Changing a nanobody against a stress-response A/B barrel protein

The target is a bacterial stress-response A/B barrel domain-containing protein: MKTLKKIFFIATLFAFVSCNNTKPAGYYHVLLLEYDVNTPQTEMINDILHFKDISDVLDVAIGKIESNERNTITNFGYSIVLTFKDKQGLDNYLKHPYHIKTYNKYKPLIKAMYTADFEPLKMN

The starting nanobody, numbered sequentially, is: QVQLVETGGGLVQAGGSLRLSCAASGSTSSINYMGWFRQAPGKEREFVATISRSGSSTYYADSVKGRFTISRDNGKNMVYLQMHSLKPEDTAIYYCAARARNPRDPNRYDFYWGQGTQVTVSS

Folding the sequences together gives this model.
Amino acid sequence: MKTLKKIFFIATLFAFVSCNNTKPAGYYHVLLLEYDVNTPQTEMINDILHFKDISDVLDVAIGKIESNERNTITNFGYSIVLTFKDKQGLDNYLKHPYHIKTYNKYKPLIKAMYTADFEPLKMN
Amino acid sequence: QVQLVETGGGLVQAGGSLRLSCAASGSTSSINYMGWFRQAPGKEREFVATISRSGSSTYYADSVKGRFTISRDNGKNMVYLQMHSLKPEDTAIYYCAARARNPRDPNRYDFYWGQGTQVTVSS
């Protein structure tokens, strides 16, 4: 009886932790970004990763675009993906003081930037 | 093409002041931003400050805010960095940079860099 109650308690605790970490993204903000090679890459990357601290932002990924046969847009340098619950989340992020500060800081350093925003399509 | 020349670097005591100047020449009509960056030995070049062509938009790195002021001379394509309350950590080569519209691609910009000017802050 005592050992069974311990096992049940541990399983309940793990279930609570698992449930708190799985939110599906409902809206995507994707960027292709090229900076000059002499600009501060590490500072820019770190500042962009801190977009996660904005409450509407579910996740941030930034990575160097790999050169391979399938990848036809190799001159941009970086791709950035931000995820949100919905389009309202993106709109809130765009107006957020930290986003505005970061955008204005790096806007003068951008050689090229393209964006694509979308809601994931669903199967019917 | 754009050429950038920095002047005004030197040796200064901690707590002192220095003013850097940057002159742009060549095809300057396409420049929409100018700025200052710095690079200490063995470190990545870091952002210091930028100013728009009109002078109405300025941005500063957090590490220099309140101590450094970027300004420009209207119509002369000159940019200045006034540095106050200098610290040993401000020791670096300071580079002037300019962003200009690409003449062949309206969705792209070109960057131009000066050769740099040394600032050394002694304790």

Every structure and outcome here is a computed prediction, not a laboratory measurement.

With the starting nanobody as the template, meaning the best design so far, is Y59F+Y109V predicted to enhance affinity, reduce it or be neutral?

Result: Predicted affinity falls sharply. In the template, Tyr59 in CDR2 hydrogen-bonds to target Asn104 and rests against Lys105, while Tyr109 in CDR3 pairs its backbone with that of target Lys111. Phenylalanine lacks the hydroxyl and valine the ring, but the design cannot be placed reliably on the target, and neither change can be singled out.

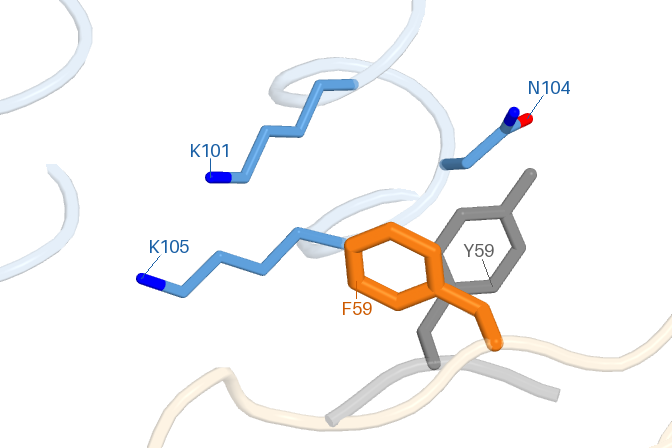
Y59F beside target Lys101, Asn104 and Lys105, with the old side chain gray, the new one orange and target residues blue. Here and below, any dashes link polar atoms that lie close in one sampled model; a bond that most other predictions lack is treated as absent in the text.

Which way does predicted binding move with N107Y+F111D?

Result: Far downward, leaving no dependable model of the complex. Binder Asn107 only grazes the target, but Phe111 lies against target Asp36, Pro108, Leu109 and Lys111. An aspartate there probably suits neither the nonpolar patch nor the negative charge of Asp36.

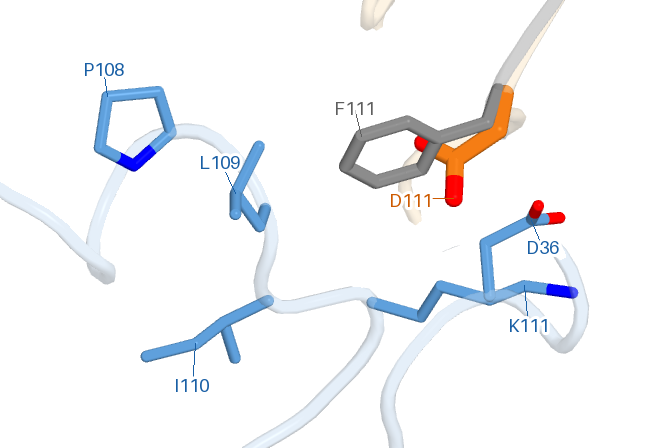
F111D, overlaid on the template's pose, near target Asp36, Pro108, Leu109 and Lys111.

Does Y59K+F111Q show enhanced predicted affinity over the template?

Result: No, it is diminished. Two aromatic rings that lie against the target give way to flexible polar chains. Lost packing is a plausible cause, though the new arrangement is uncertain.

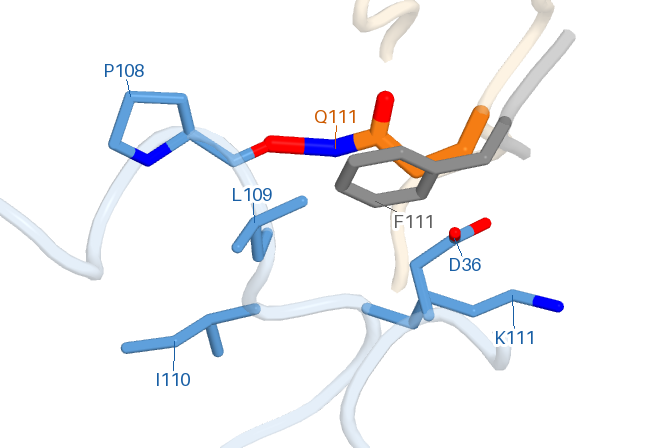
F111Q near target Asp36, Pro108, Leu109 and Lys111.

Would a colleague be justified in expecting Y59W+R99K to bind more poorly than the template?

Result: Yes, modelled binding is weaker. Binder Arg99 hydrogen-bonds to the target backbone at Lys107 and Ile110. Lysine keeps the charge but may not bridge both sites, and tryptophan may crowd target Asn104. The predicted complex is too uncertain to test either idea.

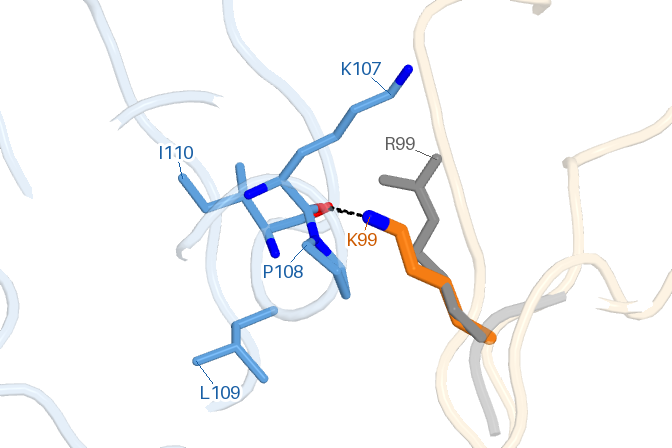
R99K beside target Lys107, Pro108, Leu109 and Ile110.

Is Y33K+N107T expected to lose affinity?

Result: Yes, predicted affinity is lost, and no clear binding arrangement emerges. Tyr33 in the binder's CDR1 leans on target Pro108, a common ring-to-ring pairing. Lysine gives that up, although the change at the lightly engaged binder position 107 could also contribute.

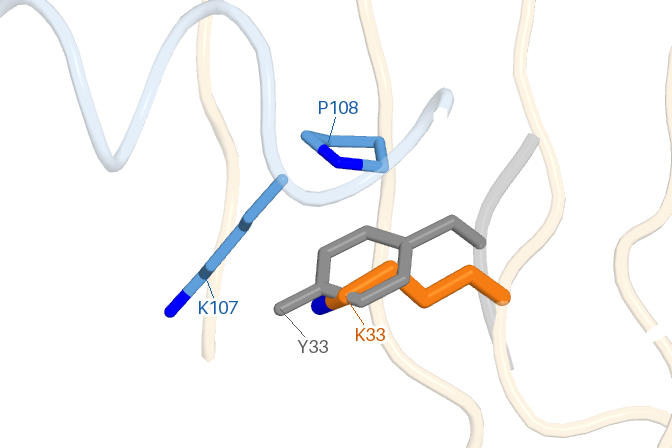
Y33K beside target Lys107 and Pro108.

If a design must at least match the template, does Y109V+F111I clear the bar?

Result: Yes, it surpasses the template in predicted binding and replaces it. Binder Val109 keeps the backbone hydrogen bond to target Lys111, which needs no ring. Ile111 still touches target Asp36, Leu109 and Lys111, suggesting that nonpolar character matters more here than aromaticity.

The surroundings shift too. Binder Phe37 moves from target Pro40 to Pro108, Trp113 reaches target Leu109, Tyr33 trades target Pro108 for Lys107, and Glu44 loses a hydrogen bond to target Thr42.

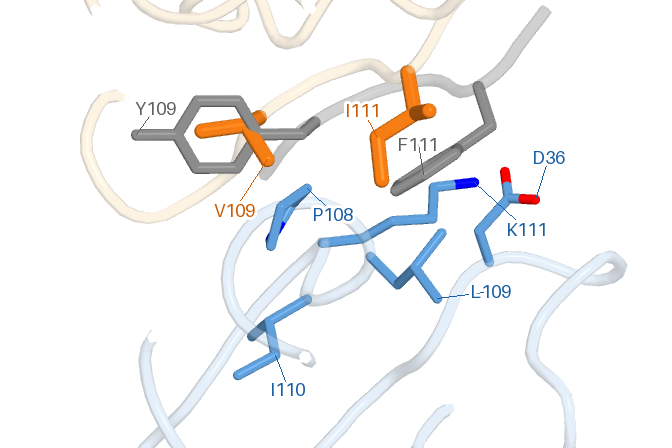
Y109V+F111I with target Asp36, Pro108, Leu109 and Lys111.

Against this new template, would you class Y59N+R99D as enhancing, reducing or neutral for predicted affinity?

Result: Strongly reducing, with no trustworthy placement. Binder Arg99 donates a hydrogen bond to the backbone of target Lys107, which aspartate cannot do. Asparagine at binder position 59 also offers target Asn104 less surface. Both losses may matter.

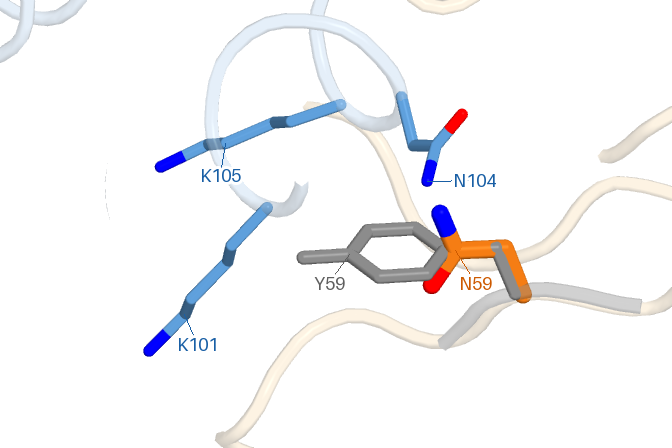
Y59N, overlaid on the template's pose, near target Lys101, Asn104 and Lys105.

In which direction does Y59Q+R99Y take modelled binding?

Result: Steeply downward, and the binder's position is unresolved. A rigid tyrosine may fail to reach the target backbone as Arg99 does, while glutamine removes the ring lying against target Asn104.

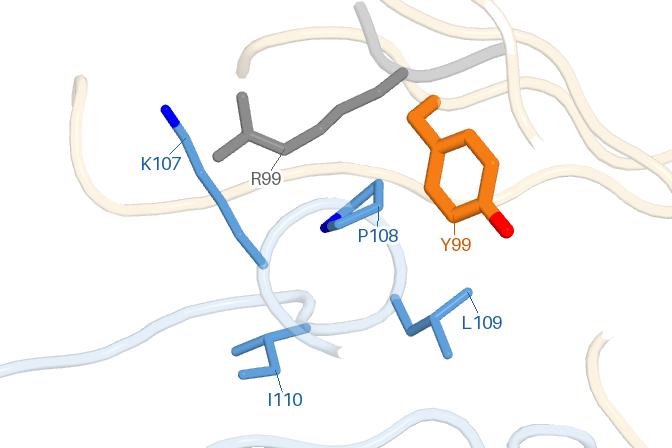
R99Y beside target Lys107, Pro108, Leu109 and Ile110.

Is computed affinity enhanced by Y33R+R99Q?

Result: Yes, and this design becomes the template. Binder Gln99 preserves the hydrogen bond to the backbone of target Lys107, so that contact needs no positive charge. Arg33 gives up tyrosine's hydrogen bond to target Lys107 but restores contact with Pro108. It also brings a like charge near that lysine, so the contacts do not fully explain the gain. Removing the charge at binder position 99 may offset adding one at 33.

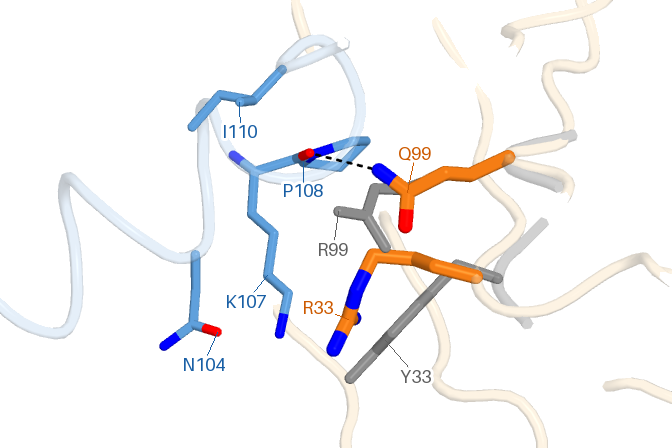
Y33R+R99Q with target Asn104, Lys107, Pro108 and Ile110.

Is it true, as a colleague might suspect, that T50D+R108K binds more poorly in the prediction?

Result: Yes, far more poorly, with no settled complex. Binder Thr50 touches target Pro108, where a carboxylate would probably be costly to bury. Binder Arg108 forms a salt bridge with target Glu34 and contacts Ala112, and the shorter lysine may not manage both.

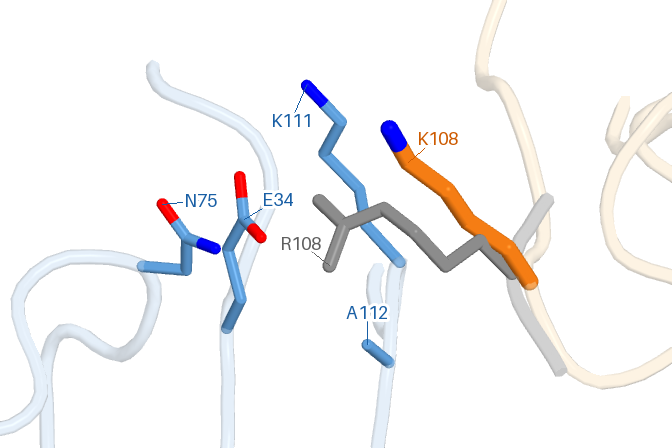
R108K, overlaid on the template's pose, near target Glu34, Asn75, Lys111 and Ala112.

Does S30R+N107F lose predicted affinity?

Result: No, it gains, and both changes join the template. Where binder Asn107 only brushes the surface, Phe107 settles against target Tyr114. Binder position 30 makes no lasting contact before or after. The aromatic pairing is therefore the likelier explanation, though it is not tested alone.

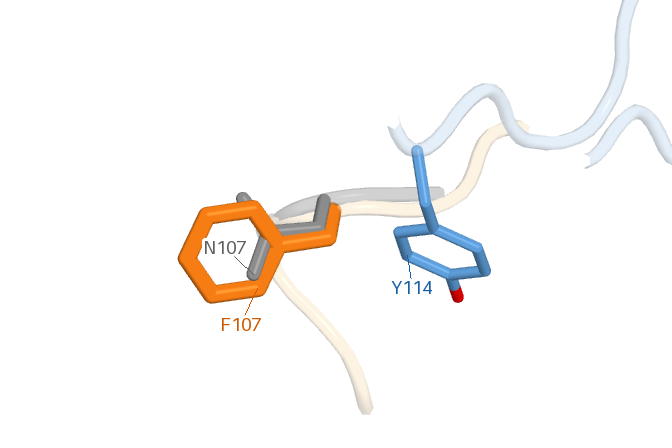
N107F beside target Tyr114.

Does Y59R+V109W meet the bar this template sets?

Result: No, predicted binding falls far short, and the fit cannot be modelled with confidence. Arginine replaces the ring against target Asn104 and may be repelled by nearby Lys101 and Lys105. Tryptophan may also disturb the backbone pairing with target Lys111, although tyrosine fits there in the starting nanobody.

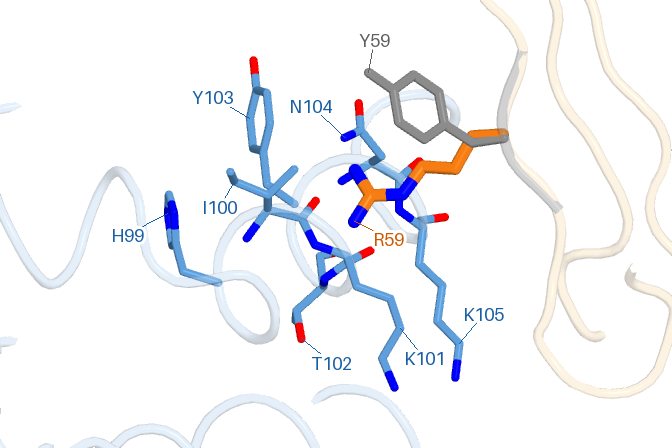
Y59R, overlaid on the template's pose, along target residues His99 to Lys105.

Is T50V+Y59F best described as enhancing, reducing or neutral for computed affinity?

Result: Neutral, so the template stays. Binder Val50, similar in shape to threonine, still meets target Pro108. Phe59 spreads over target Lys101, Asn104 and Lys105, while binder Arg33 loses touch with Pro108. Neither removed hydroxyl appears essential in this setting.

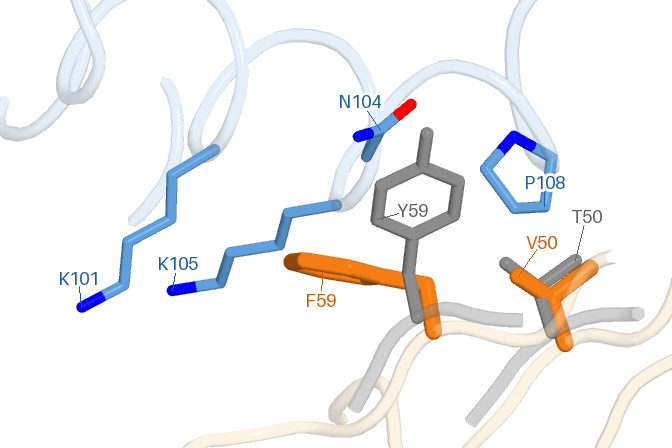
T50V+Y59F with target Lys101, Asn104, Lys105 and Pro108.

Where does predicted binding go with Y59F+V109M?

Result: It stays about flat, and the template is kept. Binder Phe59 again broadens its contact, and Met109 retains the backbone bond to target Lys111. Binder Gln99 lets go of target Pro108 and bonds to the backbone of Ile110. Phe59 and Val109 are each tolerated in later designs yet fare badly together in the starting nanobody, so context seems to matter in a way the contacts do not explain.

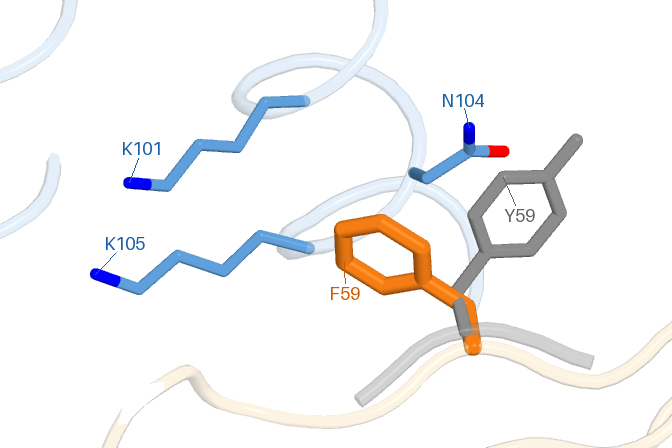
Y59F beside target Lys101, Asn104 and Lys105.

Does Y59N+F107M improve on the template's expected affinity?

Result: No, it is diminished. Binder Asn59 gains a hydrogen bond to target Asn104, and Met107 still touches target Tyr114. However, two rings are gone, binder Arg33 no longer rests on target Lys107, and binder Gln99 loses its hold on Pro108. The added bond apparently does not make up for this.

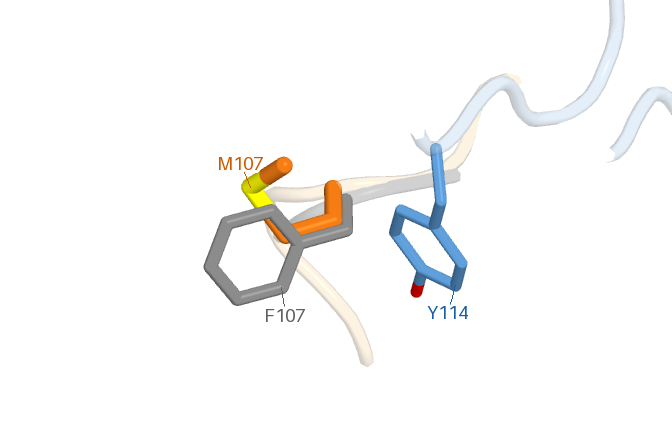
F107M beside target Tyr114.

The best design overall carries S30R+Y33R+R99Q+N107F+Y109V+F111I and is predicted to bind far better than the start, with a confidently modelled interface: QVQLVETGGGLVQAGGSLRLSCAASGSTSRINRMGWFRQAPGKEREFVATISRSGSSTYYADSVKGRFTISRDNGKNMVYLQMHSLKPEDTAIYYCAAQARNPRDPFRVDIYWGQGTQVTVSS

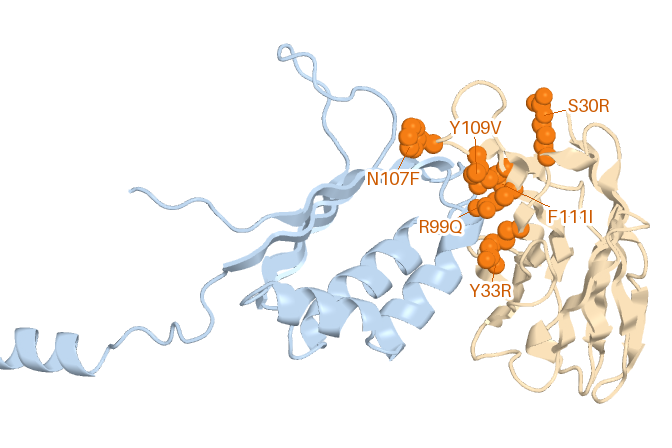
The final complex, with the target pale blue, the binder pale orange and side chains that differ from the start as orange spheres.

The predictions favor a binder that covers target Pro108 and Leu109 with largely nonpolar surface, supplied by Phe37, Thr50, Ile111 and Trp113. Binder Arg33 also lies against Pro108 and is favored together with Gln99, a neutral hydrogen-bond donor to the target backbone. Binder position 109 pairs through its backbone with target Lys111 and accepts valine or methionine.

Around this center, they favor tyrosine or phenylalanine at binder position 59 against target Asn104, and phenylalanine at 107 against target Tyr114. The best design also keeps salt bridges from binder Arg108 to target Glu34 and from binder Asp62 to target Lys101, along with hydrogen bonds from binder Glu44 to the target backbone at Gln41 through Glu43.

Because changes come in pairs, the warnings are inferences. The predictions disfavor designs with aspartate at binder positions 50, 99 or 111, glutamine at 111, lysine at 33, 99 or 108, tyrosine at 99, tryptophan at 59 or 109, or a polar chain in place of the ring at 59.